# Side-chain swaps in a minibinder against an actinomycete AMP-binding protein

The target is an AMP-binding protein from Actinomycetes, possibly a single domain of it.

Target sequence: MTRANRASGARARQRGKSLPQLLSVAVESNPGGLALSWDDGVSAPVHWTYAELDERSNRLARLLIARGVGPEDVVAVGIPRSPESVLAMWAVTKTGAAFLPVDPNYPPARVRHMLGDSGAVLGVAVGAAVDRLPGALDWLCLDDDAVRRATDDQPGDPVTFADRVRPLRLQHPAYVVYTSGSTGLPKGVVVT

Starting binder: MRTFRFEFIDPDGKPIVVEVKVERTENGYEAEVKPDKGTKIDSPVDLFLLSVAAALAQAEASD

Predicted structure:
């Protein structure tokens, strides 16, 4: 496993903020701002504000926490590039766990190896992809009605240290983020 | 208006270079996220990194 030990992560650590804390700052600054805009020309377009992205990912993170997920765990994310993949990755990050991206189109033997080698304890998927994923791991399908209801029943408030199964430390979050510019600031993600 | 530039390395070792422009408005901040020319957003992690860039620049602007 290779990880960039780079810049944005280092910058965030110098500021003393984890990725969940950074999202919280953005939400406080611009809750109605567009955080994710997705239009693939096939599905209904998705437009989530920072408040909506935060709330949805907090609810999903709490569902994962209720299943025992926390720091030092690995959660597989078997979701193709989509709003759901972004949501799942934020949710896993908020639990303090690391996510392992898994391409459902990889050969099944390769996926089984990745899951075994990483020690993944749980997976997050969508129904379109779940049949291609190994059955030995428990996969939460985000578009399954029972999972959606269980998620909606979770509080949408920010995830706190008291919610997590183990303390989250700054050295736990793996930052793959790098900053090289001397100018600038954020808003929503636009994908075509 | 402030402009931020972020460089990430995705899990495949691919550089993800993003420019974020932020403008203060009456309702807060508006920002536009633009991957640099030649930067491909191919994977779920690449898309997540754009979301991280947006949050980082928003946090800087509110500072």
């Amino acid at each position: 496993m290779t990880r960039a030990n780079r810049a944005s992560g280092a910058r965030a650590r110098q500021r003393g903020k984890s990725l969940p804390q950074l999202l919280s700052v953005a939400v406080e600054s611009n809750p109605g701002g567009l955080a994710l805009s997705w239009d693939d020309g096939v599905s209904a377009p998705v437009h989530w504000t920072y408040a909506e992205l935060d709330e949805r990912s907090n609810r999903l993170a709490r569902l994962l926490i209720a299943r025992g997920v926390g720091p030092e765990d690995v959660v597989a994310v078997g979701i193709p590039r989509s709003p759901e993949s972004v949501l799942a990755m934020w949710a896993v990050t908020k639990t303090g766990a690391a996510f392992l991206p898994v391409d459902p189109n990889y050969p099944p033997a390769r996926v089984r190896h990745m899951l075994g080698d990483s020690g993944a304890v749980l997976g997050v998927a969508v129904g379109a992809a779940v049949d291609r994923l190994p059955g030995a791991l428990d996969w939460l399908c985000l578009d399954d009605d029972a999972v959606r209801r269980a998620t909606d029943d979770q509080p949408g408030d920010p995830v706190t240290f008291a919610d997590r199964v183990r303390p989250l430390r700054l050295q736990h979050p793996a930052y793959v983020v790098y900053t090289s510019g001397s100018t600038g600031l954020p808003k929503g993600v636009v994908v075509t | 208006m402030r402009t931020f530039r972020f460089e990430f390395i995705d899990p495949d070792g691919k550089p993800i270079v993003v420019e974020v422009k932020v403008e203060r408005t009456e309702n807060g901040y508006e920002a536009e996220v633009k991957p640099d020319k030649g930067t491909k957003i191919d994977s779920p992690v690449d898309l997540f990194l754009l979301s991280v860039a947006a949050a980082l620049a928003q946090a800087e602007a509110s500072d």

All structures and binding changes here are computed from predicted interfaces, not measured.

## Phe48Leu and Ala57Pro

In the binder's helix, Phe48 rests against target Met89, Trp90 and Phe99, while Ala57 has no stable contact. The modelled interaction gets weaker, and the starting design remains the incumbent. The variant has no reliable placement on the target. Losing the aromatic ring could be responsible, as could a helix-disrupting proline.

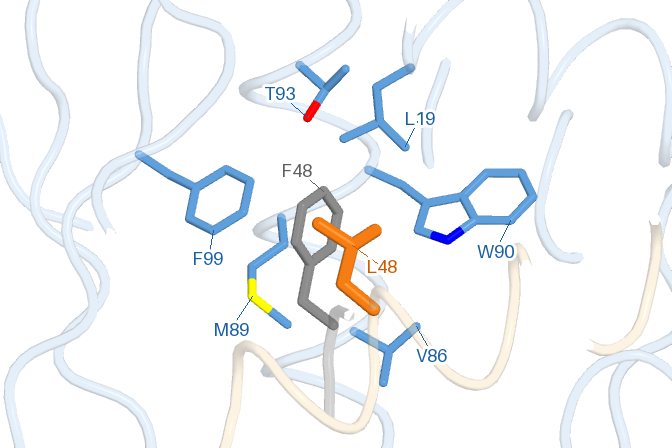
Phe48Leu near target Met89, Trp90 and Phe99, with the old side chain gray, the new one orange and target residues blue. Here and below, any dashes link polar atoms that lie close in one sampled model; the text goes by what most predictions agree on, which may be fewer bonds.

## Lys21Val and Pro44Asp

Binder strand residue Lys21 makes no lasting contact; helical Pro44 leans on target Pro80 and Arg81. The pair is predicted to be tolerated, without displacing the incumbent. The binder docks differently, with Val21 unengaged and Asp44 near the like-charged target Asp103. Rearrangement may offset that repulsion.

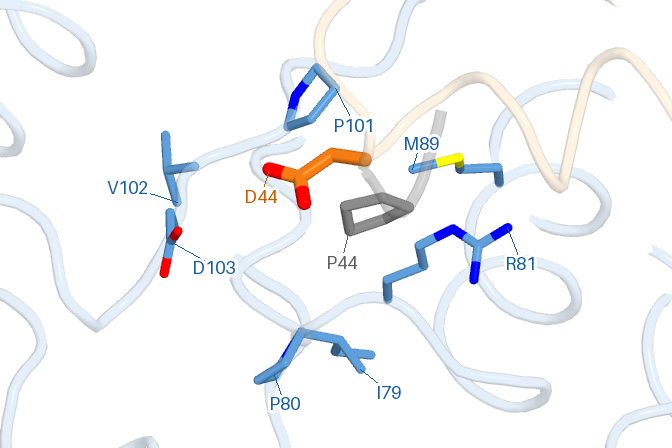
Pro44Asp beside target Pro80, Arg81 and Asp103.

## Arg5Thr and Ser62Thr

Arg5, on a binder strand, has no steady partner, and helical Ser62 hydrogen-bonds to target Ser29. Predicted binding holds level, so the incumbent stays. Thr62 packs against Ser29 instead, and binder Glu60 gains a salt bridge to target Arg15, perhaps balancing the lost bond.

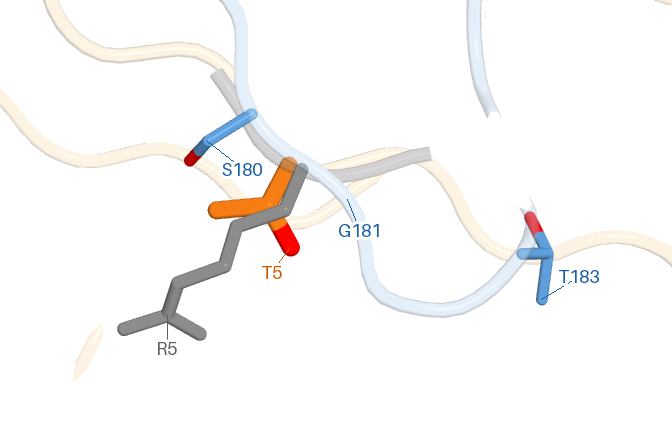
Arg5Thr with target Ser180, Gly181 and Thr183.

## Phe8Leu and Pro44Phe

Binder strand residue Phe8 lacks a regular contact, while Pro44 meets target Pro80 and Arg81. The modelled interaction is essentially unchanged, and neither swap is kept. Leu8 reaches target Tyr175 and Val177, and Phe44 spreads across target Ile79, Pro80 and Val102 through Pro104. Binder Asp46 pairs with target Arg81, but binder Tyr29 loses its backbone hydrogen bond to target Asn30. Gains and losses may cancel.

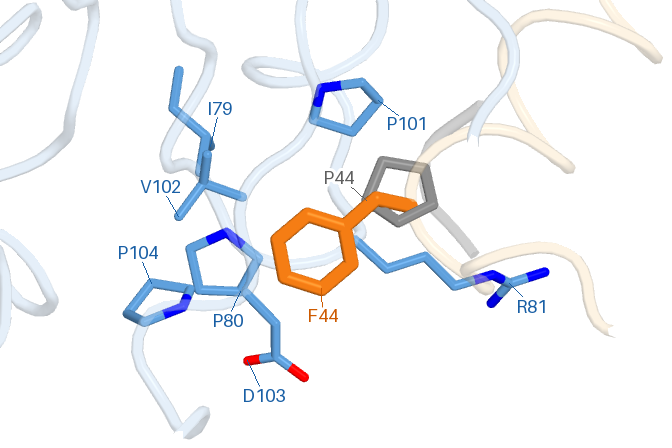
Pro44Phe among target Ile79, Pro80, Asp103 and Pro104.

## Gln58Val and Asp63Gln

Late in the binder's helix, Gln58 lies against target Ala26 and Asn30; terminal Asp63 has no settled contact. These swaps are predicted to boost binding greatly, making this the incumbent. In a shifted pose, Val58 covers Ala26 and Gln63 grazes target Lys17 and Val25. A compact nonpolar group plausibly suits alanine's methyl, though removing the acidic side chain may also contribute.

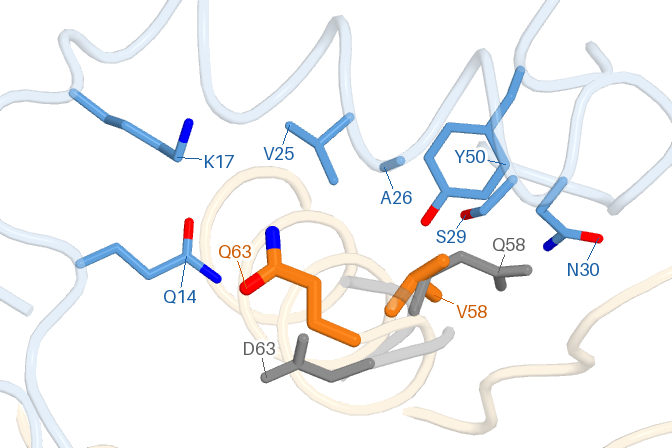
Gln58Val and Asp63Gln near target Lys17, Val25, Ala26 and Asn30.

## Ala54Val and Val58Ser

On the binder's helix, Ala54 skims target Tyr50 and Val58 covers target Ala26. The modelled interaction gets much weaker, and both swaps are dropped. Val54's backbone and Ser58 hydrogen-bond to Tyr50, and binder Ser62 bonds to target Ser29. These bonds apparently cannot repay the lost nonpolar packing or possible crowding by Val54.

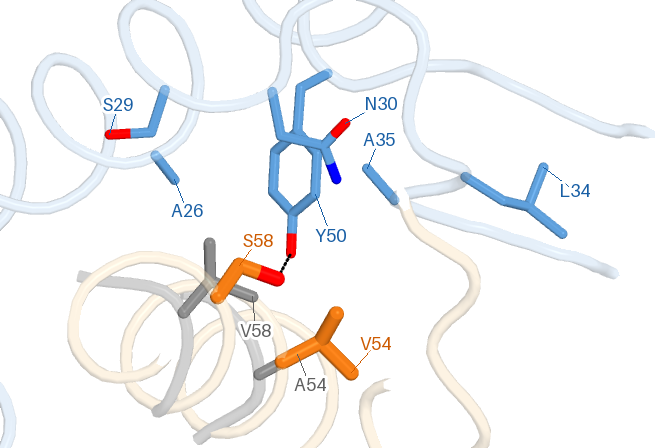
Val58Ser and Ala54Val near target Ala26 and Tyr50.

## Leu49Lys and Ala55Leu

Binder Leu49 has no consistent partner, while Ala55, further along the helix, brushes target Leu22, Leu23, Ala26 and Tyr50. The combination is predicted to be severely damaging; the incumbent stands. Lys49 just reaches target Tyr175, and Leu55 presses against target Leu22, Leu23, Tyr50 and Trp90. However, binder Val58 and Ala59 leave target Ala26 and Val25. Leucine may prop the helix away, although the added charge is also suspect.

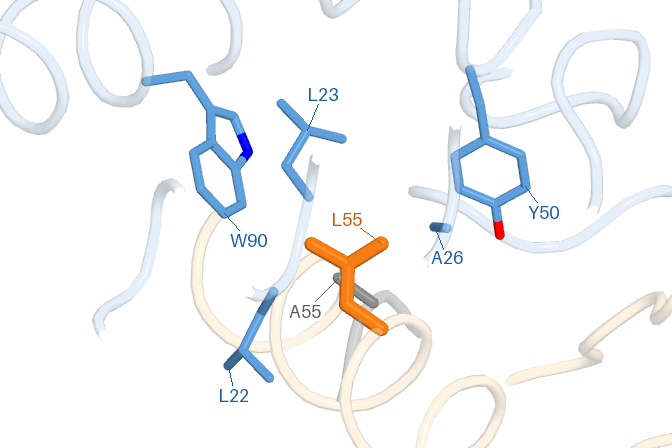
Ala55Leu among target Leu22, Leu23, Tyr50 and Trp90.

## Phe48Leu and Gln63Thr

Binder Phe48 sits against target Met89, Trp90 and Phe99, and Gln63 lightly touches target Lys17 and Val25. Predicted binding falls sharply, leaving the incumbent in place. Again no dependable pose emerges. Phe48Leu is never tested alone, but the same result with different partners suggests that its ring anchors the interface.

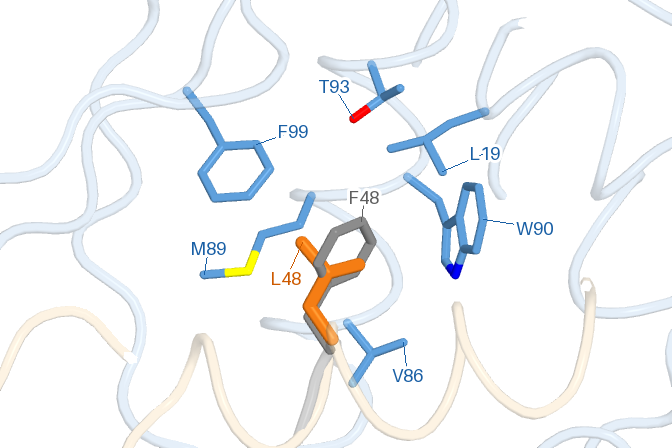
Phe48Leu, overlaid on the earlier design's pose, near target Met89, Trp90 and Phe99.

## Ser51Asn and Gln63Leu

Midway along the binder's helix, Ser51 hydrogen-bonds to target Trp90; Gln63 skirts target Lys17 and Val25. The pair is predicted to diminish binding and is discarded. Asn51 keeps the bond, adds another to target Ala35's backbone and contacts target Val86, while Leu63 grazes target Arg13 and Gln14. Burying a larger polar group may cost more than it returns.

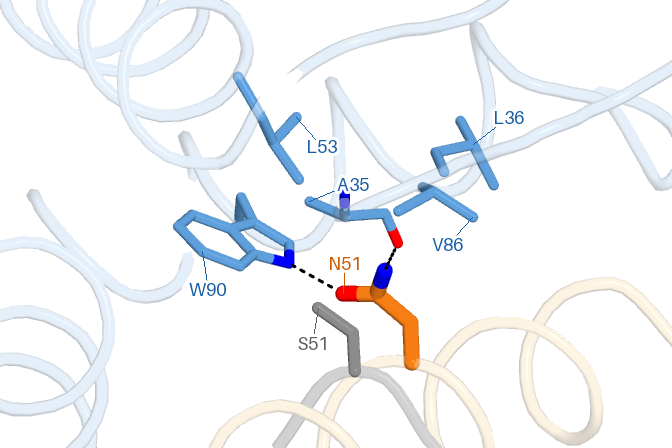
Ser51Asn near target Ala35, Val86 and Trp90.

## Leu47Tyr and Glu60Asp

In the binder's helix, Leu47 nestles among target Trp38, Arg81, Ser82 and Val86, and Glu60 has no fixed partner. The modelled interaction weakens, so the incumbent holds. Asp60 forms a salt bridge with target Arg13, but Tyr47 loses Ser82 and Val86. A flat ring probably fits this site less closely than branched leucine.

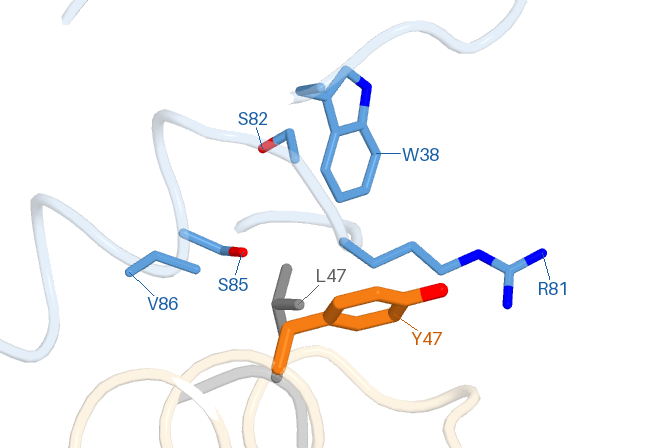
Leu47Tyr beside target Trp38, Arg81 and Val86.

## Pro44Asp and Val58Met

Binder Pro44 contacts target Pro80 and Arg81, and Val58 contacts target Ala26. This pairing is predicted to be damaging and is set aside. Asp44 now meets target Arg81 and Met89, while Met58 extends from Ala26 to target Tyr50. Since Asp44 was tolerated earlier, the long, flexible methionine may be the problem, though that comparison involved another pose and partner swap.

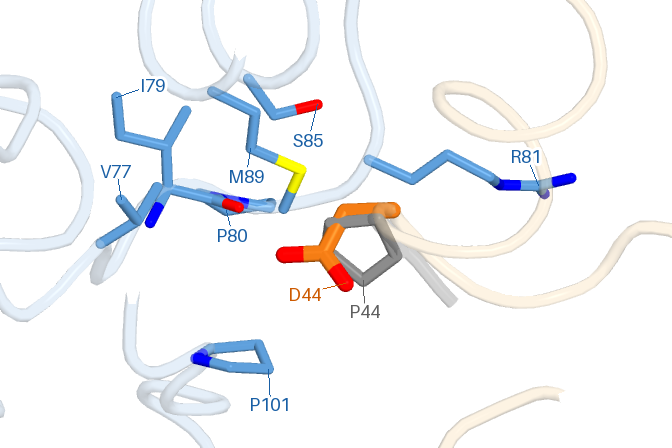
Pro44Asp near target Pro80, Arg81 and Met89.

## Phe6Ser and Glu23Tyr

Both positions lie on binder strands: Phe6 grazes target Ser8, and Glu23 makes no steady contact. The modelled interaction gets far stronger, and this variant becomes the incumbent. Neither new side chain engages the target consistently, and binder Tyr29 stops packing against target Ser29 as the pose shifts. The contacts do not explain the gain.

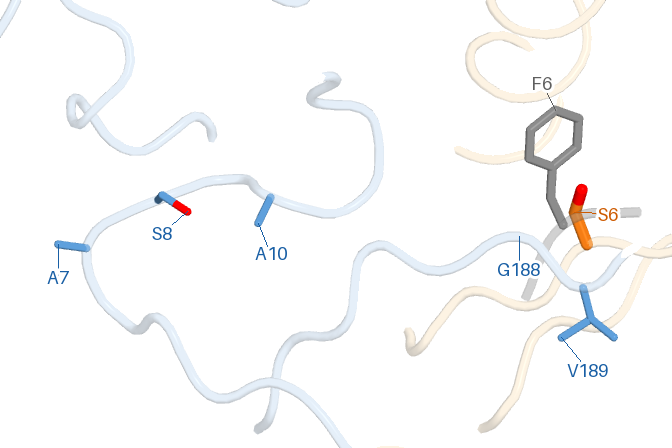
Phe6Ser near target Ala7, Ser8 and Ala10.

## Phe4Met and Glu30Arg

On the binder's strands, Phe4 has no regular target contact and Glu30 rests on target Gly33. Predicted binding declines, so neither swap survives. Met4 remains unengaged, and Arg30 only brushes target Asn30. Losing the Gly33 contact may matter, as might altered packing within the binder.

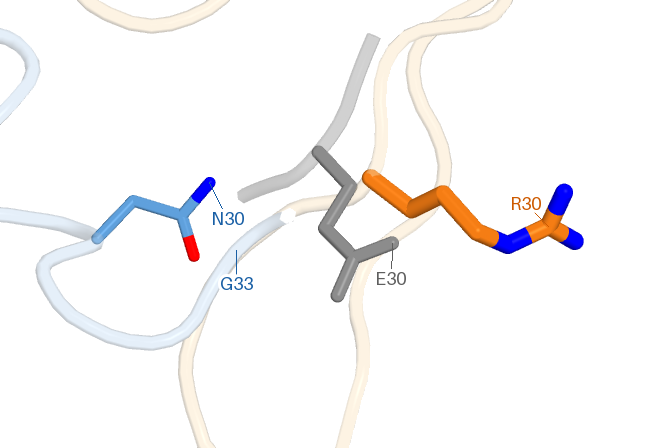
Glu30Arg beside target Asn30 and Gly33.

## Tyr29Phe and Leu47Lys

Binder strand residue Tyr29 hydrogen-bonds through the backbone to target Asn30, while Leu47 contacts target Trp38, Arg81, Ser82 and Val86. These swaps are predicted to diminish binding steeply; the incumbent remains. Phe29 preserves the backbone bond, but Lys47, like tyrosine before it, loses Ser82 and Val86. Its positive charge beside Arg81 probably adds to the cost.

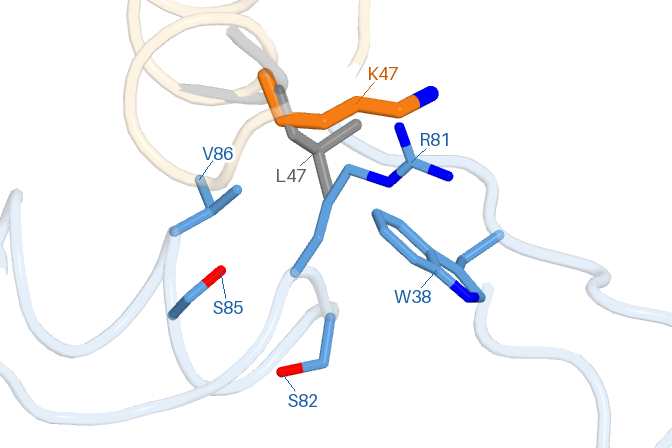
Leu47Lys near target Trp38, Arg81 and Val86.

## Ala31Glu and Ala55Val

Ala31, on a binder strand, lacks a stable contact; helical Ala55 lightly meets target Leu22, Leu23, Ala26 and Tyr50. The pair is predicted to be advantageous and takes over as the incumbent. Glu31 packs against and hydrogen-bonds to Tyr50, while Val55 settles against target Leu22, Leu23 and Trp90. Binder Val58 leaves Tyr50 but keeps Ala26. Valine may fill space that leucine overfills, though either swap could supply the gain.

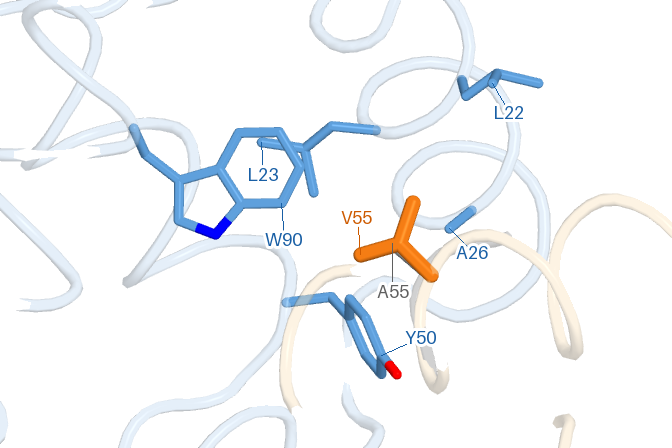
Ala55Val among target Leu22, Leu23 and Trp90.

## Ser51Asp and Ser62Ala

Binder Ser51 hydrogen-bonds to target Trp90, and Ser62 skims target Val25 and Ser29. The modelled interaction gets weaker, and the incumbent is retained. Ala62 keeps the same light contacts, while Asp51 preserves the bond and meets target Val86. As with asparagine, a larger polar group seems ill-suited to these nonpolar surroundings.

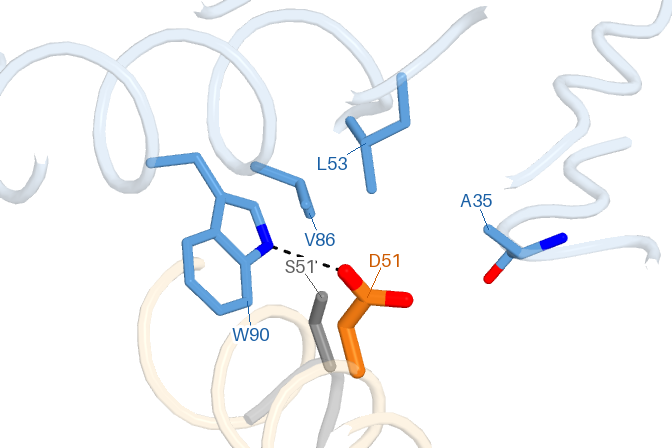
Ser51Asp beside target Val86 and Trp90.

## Phe4His and Leu49Glu

Binder Phe4 has no lasting target partner, and helical Leu49 grazes target Gly9. The swaps are predicted to be heavily damaging and are abandoned. His4 stays unengaged. Glu49 hydrogen-bonds to target Tyr175, but binder Tyr29 and Glu31 lose their bonds to target Asn30 and Tyr50. Both charged replacements at 49 accompany large predicted losses, perhaps by drawing the binder out of position, though neither is isolated.

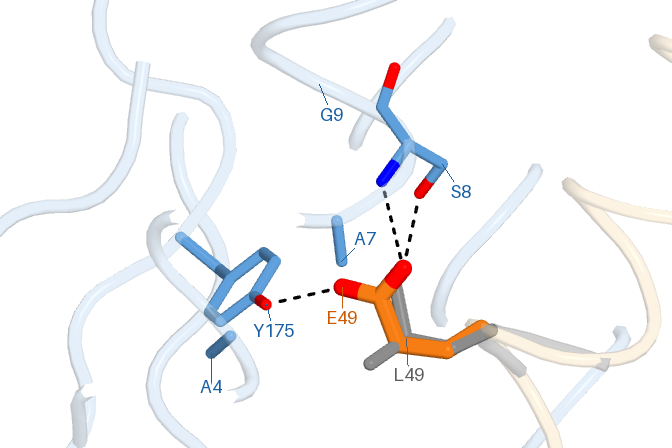
Leu49Glu near target Gly9 and Tyr175.

## Ile9Val and Asp12Lys

Binder strand residue Ile9 brushes target Ser8 and Tyr175; loop residue Asp12 has no steady contact. Predicted binding is about the same, and the incumbent stays. Val9 makes a backbone hydrogen bond with Tyr175, while Lys12 finds no partner. Both positions seem peripheral.

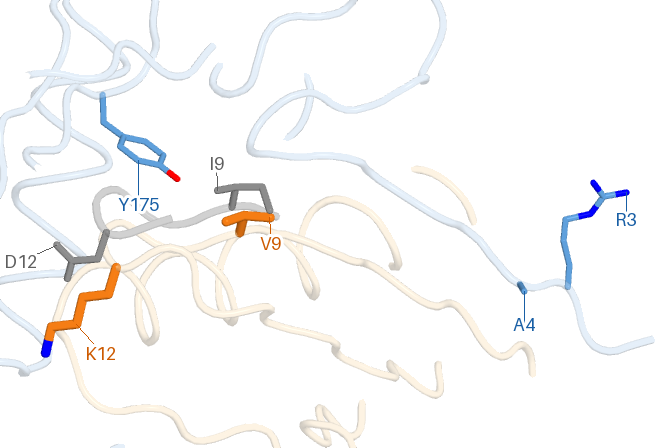
Ile9Val and Asp12Lys near target Arg3, Ala4 and Tyr175.

## The resulting design

The best design carries Phe6Ser, Glu23Tyr, Ala31Glu, Ala55Val, Gln58Val and Asp63Gln. It is predicted to bind far better than the start, with a confidently modelled interface.

Final binder: MRTFRSEFIDPDGKPIVVEVKVYRTENGYEEEVKPDKGTKIDSPVDLFLLSVAAVLAVAEASQ

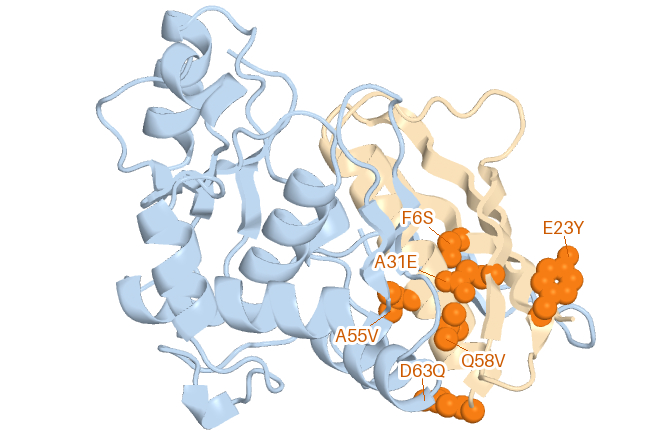
The final complex, with the target pale blue, the binder pale orange and side chains that differ from the start as orange spheres.

## What this target wants from a binder

The predictions favor a largely nonpolar helix face with closely fitted side chains. At its center, binder Phe48 lays an aromatic ring against target Met89, Trp90 and Phe99, and branched Leu47 fits between target Trp38 and Val86. Binder Val45 and Val52, never varied, add packing, while small, polar Ser51 bonds to target Trp90. Further along, compact valines at binder positions 55 and 58 suit target Leu22, Leu23 and Ala26. Beside the helix, binder Tyr29's backbone and Glu31 hydrogen-bond to target Asn30 and Tyr50.

Because swaps came in pairs, individual effects remain inferences. Still, the predictions disfavor shrinking binder Phe48, enlarging Ser51, placing tyrosine or lysine at 47, charging 49, and using leucine at 55 or serine or methionine at 58. They also caution against adding hydrogen bonds or salt bridges at the expense of central packing.